The binder covered a surface of the DUF4157 domain-containing protein made up of an extended loop and the helices around it, where aromatic and aliphatic side chains lie among charged ones. The starting design, a 91-residue minibinder, met this surface mainly with its second and third helices. All structures and outcomes described here were computed by structure prediction, not measured, and real binding may differ.

Target sequence: MKKLSLFLLTVMSLNLFANGPAPAQLRYTEEFILEQVLKLKNWEYRPDVPMPSFHYASKTPLEVFQNAIEEQWGMRPDLITNAFAVKHNMIFILDEAVYYESKGRCMDDSVAHELTHYVQSKYRGWDMNDDSLEWDAIDIQTQFREKFCK

Starting binder: DDDDDDDDFENVKLKISIDEDKFRFTLEFPYRTGGRDFLITVFYSNDDGNPFEFYYIKRMARILERLYKKKNYRILLRLILKMINQFDLDV

The predicted pose of the binder on its target:
């Protein structure tokens, strides 16, 4: 019992230090989130299409984000935010816990949003300049949130 | 998309007002098929005292202004829609 109590305190202490400036954590794997995005769209998984690489802001140099999205956005932003860099097949996620806590979001639903853009582009080759694609991604994100984020 | 229908976003106007812990931005978005003008006006107030929300919205507003100056209106609209959805902003 004393050893279990010490273990619990040690684990809690690590979590407290990690939660200071620490990043939000996913509840689900990236692969599970993609599976749910595809299910919500009624699309088949395509193993021949390369997965995007995932880049969380807390572990990503700003320059990496800027280089990946400069052509797409026409500028170099001074803040990493949620985005899919189409040409580079890279997803960027702002993983600060306070960003999600204020409105009861989970970071997983933002990953679902960007994965929707990934499948719109890489599975279907849709024109990413089509403004309706953002509404589609918001719809999928909202459905994911309702099912999996409370 | 060498078509000069980049003027599908003709008369796009972005106005951002920041007053203490409030901001408002207006995106006027011309309707292509009938000359009808659509106006998106977003209002945010940090009455709940969440300084992190206001901090991020303010920094995003700077990015929105830079996108507007670069005339990248599609990304501008996309980020505005993300902000509205993320923070339940009034439209």
């Amino acid at each position: 019992m004393k050893k279990l109590s010490l273990f619990l305190l040690t684990v809690m202490s690590l979590n407290l230090f990690a939660n200071g400036p620490a990043p939000a954590q996913l509840r689900y794997t990236e692969e599970f989130i993609l599976e749910q995005v595809l299910k919500l769209k009624n699309w088949e998984y395509r193993p021949d299409v390369p997965m995007p690489s995932f880049h969380y802001a807390s572990k990503t140099p700003l320059e990496v984000f800027q280089n990946a999205i400069e052509e797409q956005w026409g500028m170099r932003p001074d803040l990493i935010t949620n985005a899919f860099a189409v040409k580079h097949n890279m997803i960027f996620i702002l993983d600060e816990a306070v960003y999600y806590e204020s409105k009861g979001r989970c970071m997983d639903d933002s990953v679902a949003h960007e994965l929707t853009h990934y499948v719109q582009s890489k599975y279907r080759g849709w024109d990413m300049n089509d403004d309706s694609l953002e509404w589609d991604a918001i719809d999928i994100q909202t459905q994911f949130r309702e099912k999996f984020c409370k | 998309d060498d078509d000069d229908d980049d003027d599908d976003f003709e008369n796009v106007k972005l106005k951002i007002s920041i007053d203490e812990d409030k901001f408002r931005f207006t995106l006027e978005f011309p309707y292509r098929t009938g000359g009808r003008d659509f106006l998106i006006t977003v209002f945010y107030s940090n009455d709940d005292g969440n300084p992190f929300e206001f901090y991020y919205i303010k920094r995003m507003a700077r990015i929105l202004e830079r996108l507007y100056k670069k005339k990248n209106y599609r990304i501008l609209l996309r980020l505005i829609l993300k902000m509205i959805n993320q923070f339940d902003l009034d439209v």

Binder helix 2 ran along target residues M75 to T81 and reached the target patch around L94, V98 and Y99. Binder helix 3 lay against target W73, E114, E134 and W135. Each round made replacements in the template, meaning the best binder up to that point.

## Round 1

Y56M+R59Y+I63V+I75V was predicted to be severely damaging. In the template, binder Y56 lay against target L94, E96 and Y99, while binder R59, I63 and I75 touched target L79, P77 and W73, respectively. The variant could not be placed reliably on the target, so its contacts offered no explanation, although disturbing several packing residues together was a plausible cause.

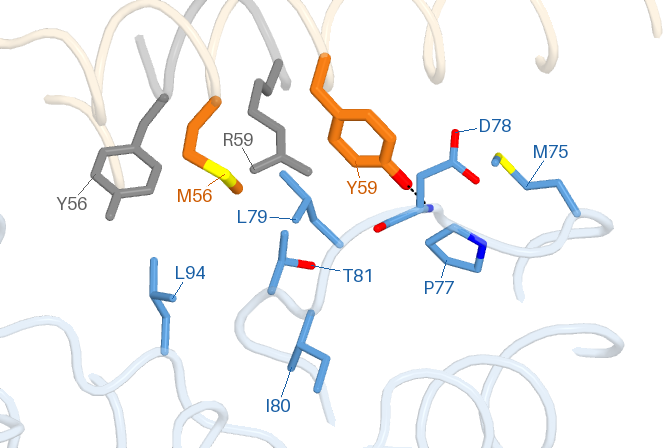
R59Y and Y56M near target D78, L79 and L94, with old side chains in gray, new ones in orange and target residues in blue. In every panel, a dashed line is a polar contact in that particular model; the description keeps to bonds found in a majority of the models.

## Round 2

Predicted affinity decreased with F9I+D48G+R59K+N72D. Binder K59 formed a salt bridge with target D78 in place of the arginine's hydrogen bond to that residue's backbone. Binder D72 lost the asparagine's hydrogen bond to the target W73 backbone, and the other new residues made no stable contact. The bonds to the target backbone may have been worth more than the added charge pair.

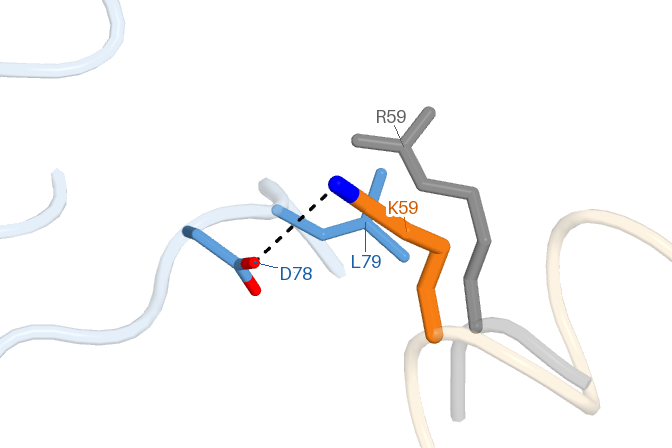
R59K beside target D78 and L79.

## Round 3

I63W+N72M+L79F+Q86V caused a large decrease in predicted affinity. Binder W63 spread over target M75, P77, L79 and T81, and binder F79 kept the contact with target W73. However, side-chain hydrogen bonds from binder positions 72 and 86 disappeared, as did polar links from binder R62 and R66 to the target loop. The bulky indole may have gained its contacts at its neighbors' expense.

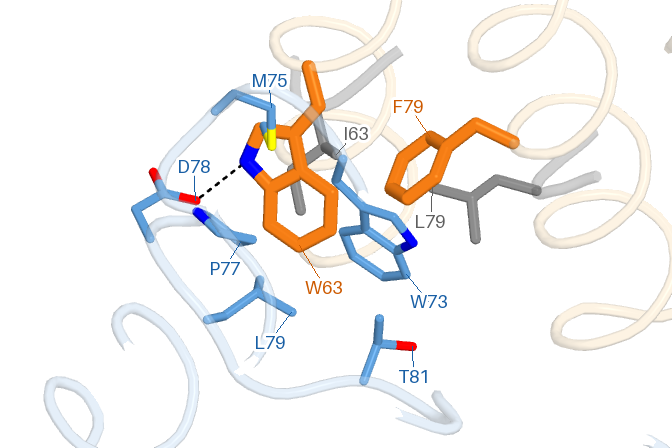
I63W and L79F with target W73, M75, P77 and L79.

## Round 4

E53V+R74S was predicted to be advantageous and became the template. Binder E53 had made polar contacts with target S102 and K103, whereas valine rested against target Y99. At binder position 74, a hydrogen bond to the target N129 backbone gave way to one from serine to target D131. Either the nonpolar contact with the ring or the shorter, less flexible hydrogen-bond donor could have supplied the gain.

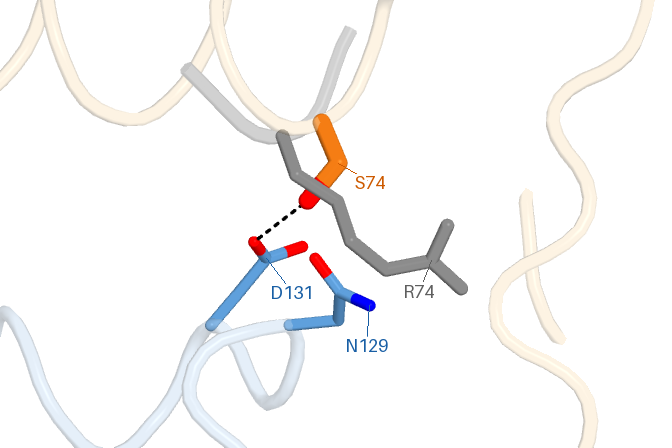
R74S with target N129 and D131.

## Round 5

With S74A+L81R, predicted affinity decreased. Lacking a hydroxyl, binder A74 could not hydrogen-bond to target D131. Binder R81 paired with that aspartate instead, but gave up the leucine's packing against target E134 and W135. The salt bridge apparently did not repay these losses.

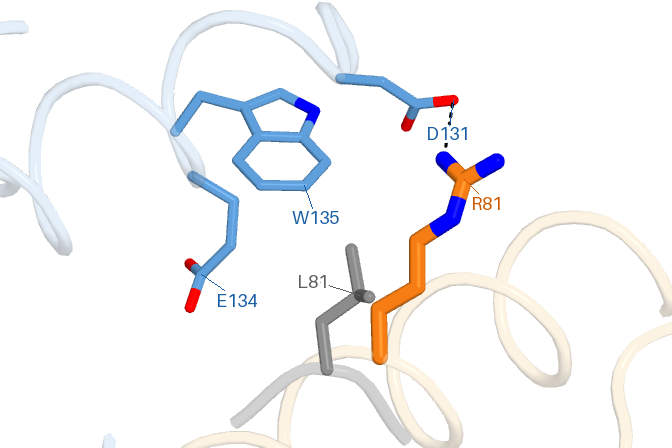
L81R near target D131, E134 and W135.

## Round 6

The pair R59K+S74E was predicted to be damaging. Binder K59 only grazed target D78 and L79, both of which arginine had engaged, and binder E74 lost the serine's bond to target D131. A carboxylate probably suited the neighborhood of that aspartate poorly, though its effect was not isolated.

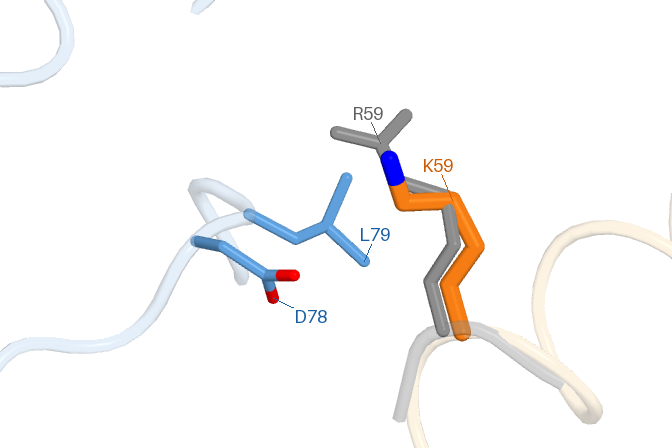
R59K with target D78 and L79.

## Round 7

Predicted affinity decreased sharply with L81A+F87V. Binder A81 still reached target W135 but no longer target E134. Binder V87 lost the phenylalanine's contact with target Y99, while its backbone bonded to target K103. Both replacements removed nonpolar bulk, which likely loosened the fit of helix 3.

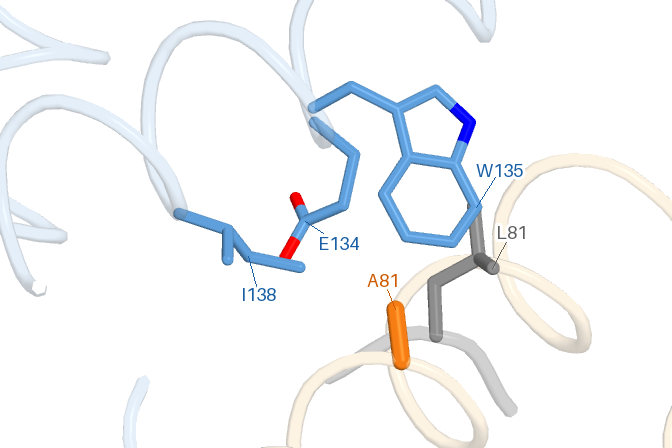
L81A near target E134, W135 and I138.

## Round 8

Y56W+I63D decreased predicted affinity. In this template, binder Y56 sat among target L79, L94 and Y99 and hydrogen-bonded to target T81 and the backbone of target I80. Tryptophan made neither bond and touched target E96 instead of Y99. Binder D63 gained a backbone hydrogen bond to target D78, but brought like charges together at a largely nonpolar site. Either change could have been costly.

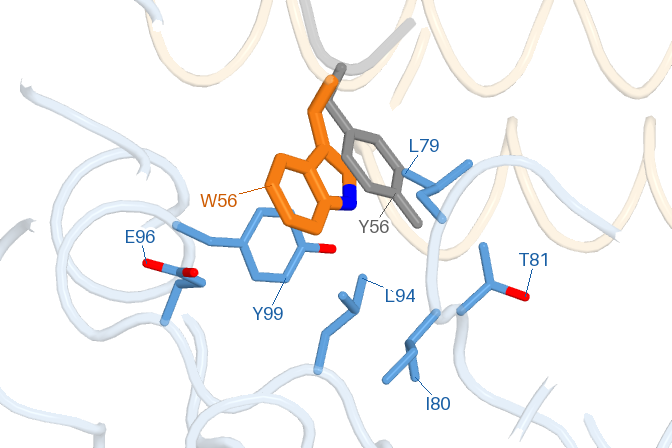
Y56W among target L79, I80, T81, L94, E96 and Y99.

## Round 9

Y56F+N72L was predicted to be strongly damaging, and no dependable binding arrangement emerged. The replacements removed the binder hydroxyl that had engaged target I80 and T81 and the amide that had engaged the target W73 backbone. Losing polar anchors toward both ends of helix 2 was a possible cause, inferred from the template alone.

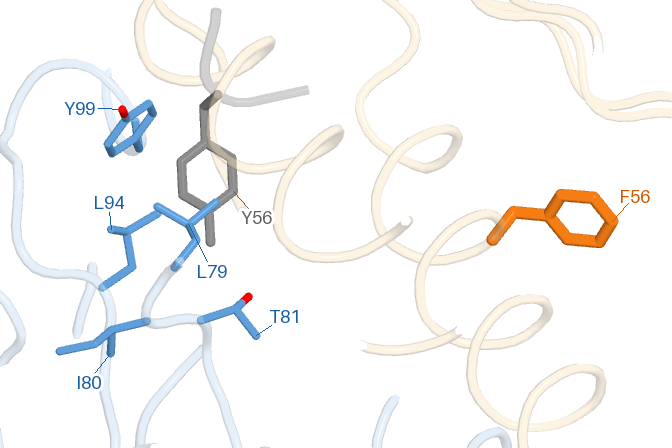
Y56F, with the variant laid onto the template's pose, near target L79, I80, T81, L94 and Y99.

## Round 10

A large decrease in predicted affinity followed R59H+L77P. Binder H59 stayed against target L79 but did not bond to the target D78 backbone. Binder P77 made little of the leucine's contact with target D131, and binder S74 also lost its bond there. Proline, which has no backbone amide hydrogen, may have distorted this part of helix 3.

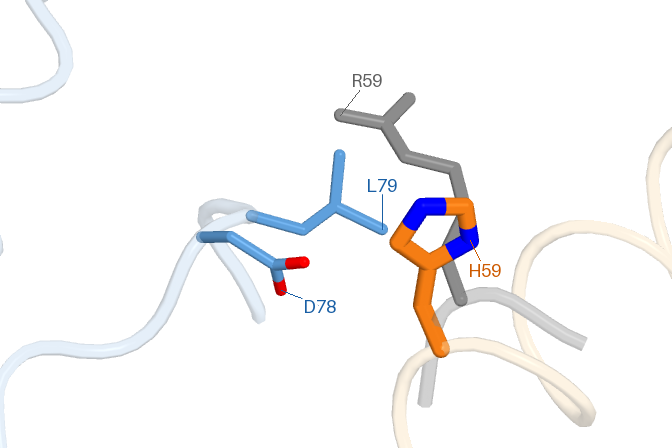
R59H beside target D78 and L79.

## Round 11

The combination Y56F+R62G+L81N+Q86T was predicted to be highly damaging. Binder F56 preserved the ring's packing but not the hydrogen bonds to target I80 and T81. Binder G62 lost a salt bridge to target D78, binder N81 left target W135, and binder N85, next to the new threonine, lost its bond to target Q141. The result again suggested a role for the tyrosine hydroxyl, although glycine could also have destabilized helix 2.

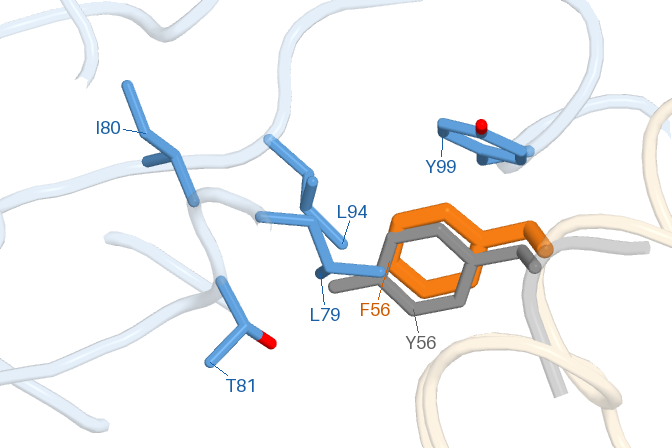
Y56F among target L79, I80, T81, L94 and Y99.

## Round 12

Predicted affinity decreased with M60K+I63M+K70M+L77Q. Binder K60 and Q77 exchanged packing for hydrogen bonds to target T81 and D131, respectively. Binder M63 shifted away from target M75 and P77, and binder M70 only brushed target G74 and M75, where lysine had rested. Poorer coverage of the target loop may have outweighed the new bonds.

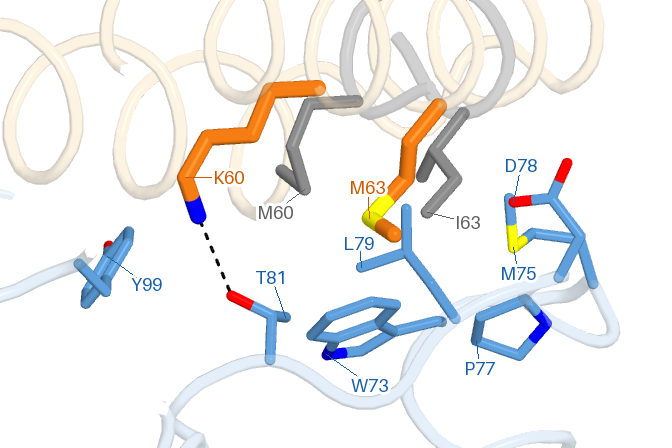
I63M and M60K with target W73, M75, P77, L79 and T81.

## Round 13

F9E+L67Q greatly decreased predicted affinity. Binder position 9 had little contact before and no lasting contact afterward. Binder Q67 bonded to the target W73 backbone but abandoned the leucine's contact with target M75. An amide may have been a poor partner for that nonpolar side chain, although an indirect effect of F9E could not be excluded.

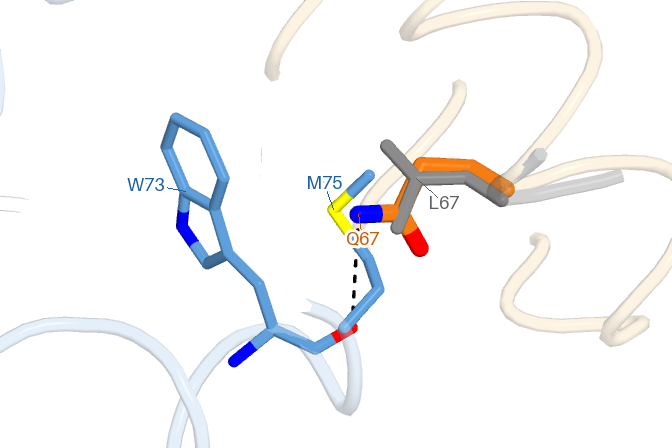
L67Q beside target W73 and M75.

## Round 14

F52I+R62D was predicted to be tolerated, with no clear gain, so the template was retained. Binder I52 kept the contact with target V98 and lost that with target P21. Binder D62 turned a salt bridge with target D78 into a like-charge approach. That bridge therefore seemed to contribute little, as is common for charge pairs exposed to water.

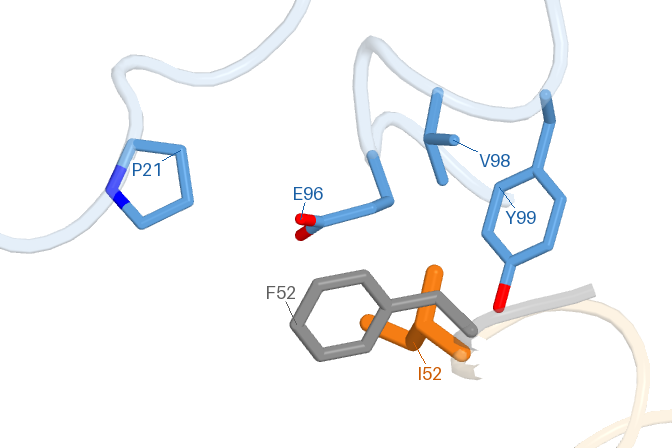
F52I near target P21, E96, V98 and Y99.

## Round 15

Predicted affinity increased with T33R+V42A+M60L+N72R, and all four were carried forward. From binder strand 2, R33 made a new salt bridge to target D131, while binder S74 lost its bond to that residue. Binder R72 hydrogen-bonded to the backbone of target Q72 as well as W73. Binder L60 preserved the packing against target L79 and T81, and binder position 42 stayed out of the interface. The arginines were plausible contributors, but neither was tested alone.

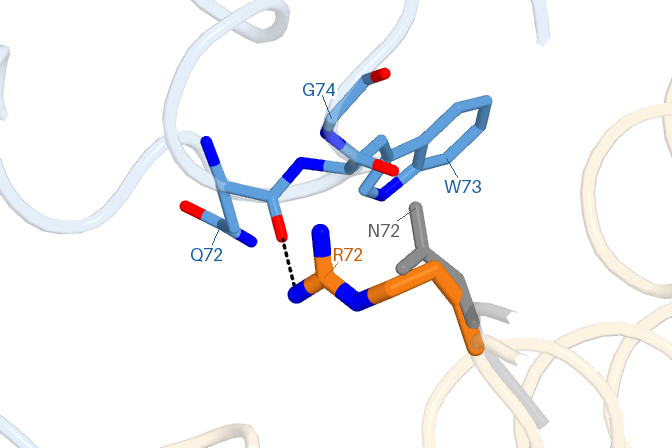
N72R with target Q72, W73 and G74.

## Round 16

F43R+I63V was predicted to be advantageous, and the variant became the template. Binder V63 kept the contacts with target M75 and P77 and touched target L79 instead of W73. The smaller side chain may have fitted the loop better, though binder R43, which made no persistent target contact, could have acted indirectly. I63V had also appeared in round 1, so that loss probably reflected the accompanying replacements or the different template.

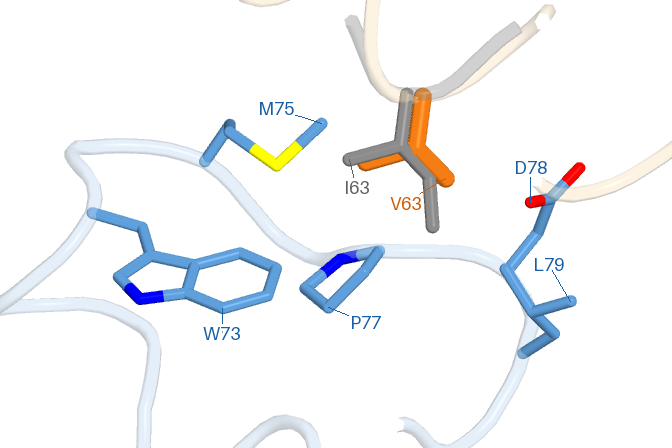
I63V among target W73, M75, P77 and L79.

## Round 17

R59Q+R62E left predicted affinity essentially unchanged and was not adopted. Binder Q59 kept the arginine's contact with target L79 and hydrogen-bonded to the target D78 backbone, which arginine no longer did in this template. Binder E62 placed a like charge near target D78, where R62 had made only marginal contact. Neither position appeared to require a positive charge.

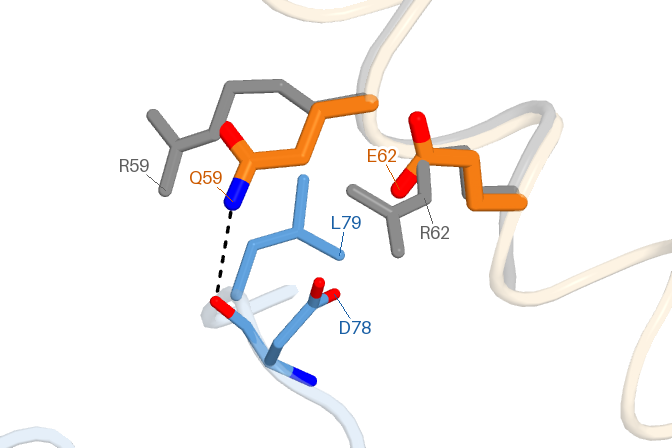
R59Q and R62E beside target D78 and L79.

## Round 18

F52Y+R59K+R62K+R66F was predicted to be damaging. Binder Y52 largely lost contact with target V98, and binder F66 stayed on target M75 but could not reproduce the arginine's bond to the target R76 backbone. Binder K59 paired with target D78, while binder K62 remained peripheral. Binder Y56 also lost its links to target I80 and Y99, suggesting a less favorable seating of helix 2.

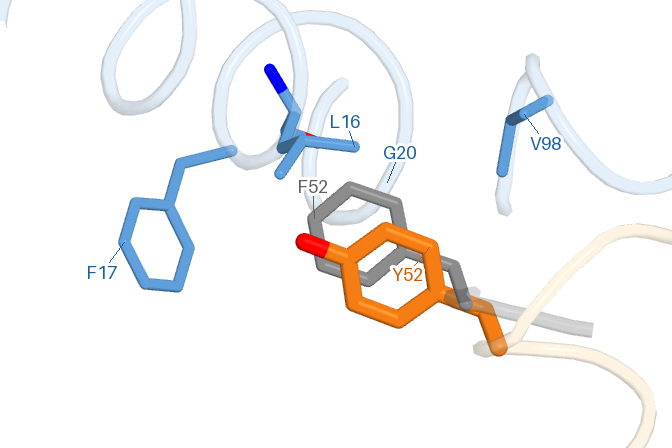
F52Y near target L16, F17, G20 and V98.

## Final design and target preferences

The best design came from round 16 and carried T33R+V42A+F43R+E53V+M60L+I63V+N72R+R74S. Its interface was modelled with confidence, and its predicted affinity was far higher than that of the starting binder.

Final binder: DDDDDDDDFENVKLKISIDEDKFRFTLEFPYRRGGRDFLITARYSNDDGNPFVFYYIKRLARVLERLYKKKRYSILLRLILKMINQFDLDV

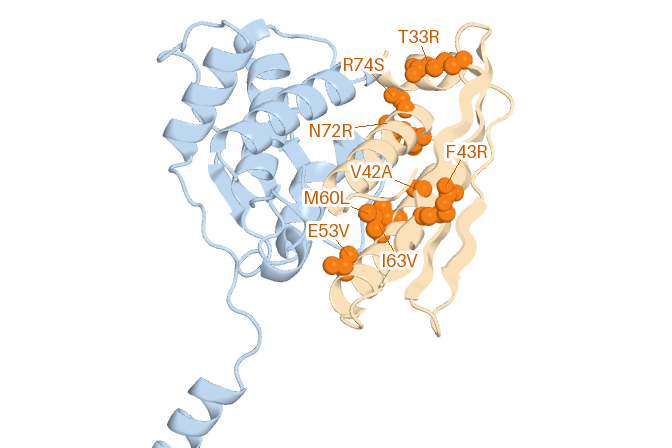
The final complex, with the target in pale blue, the binder in pale orange and side chains that differ from the start as orange spheres.

Because every round combined replacements, preferences at single positions remained inferences. On binder helix 2, the predictions favored tyrosine at 56, with its ring against target L79, L94 and Y99 and a hydrogen bond to the target I80 backbone. They also favored aliphatic side chains nearby: binder V53 on target Y99, and binder L60, V63 and L67 along target M75, P77 and L79. Hydrogen-bond donors such as arginine at binder positions 66 and 72 suited the target backbone.

On binder helix 3, the predictions favored a small polar residue at 74, leucine at 81 against target E134 and W135, and phenylalanine at 87 against target Y99. Binder I75 and L79 covered target W73, and binder Q86 bonded to target N82 and S110. Binder R78, K82 and N85 supplied further polar contacts but were never varied. Outside the helices, binder R33 complemented target D131.

Binder position 62 tolerated acidic residues, 52 accepted isoleucine and 59 accepted glutamine. The predictions disfavored binder variants that replaced Y56 or L81, put bulky or acidic residues at 63, made 60 or 67 polar, placed lysine at 59 or introduced proline into helix 3. Overall, they favored keeping close nonpolar packing and hydrogen bonds to the target backbone over trading them for new salt bridges.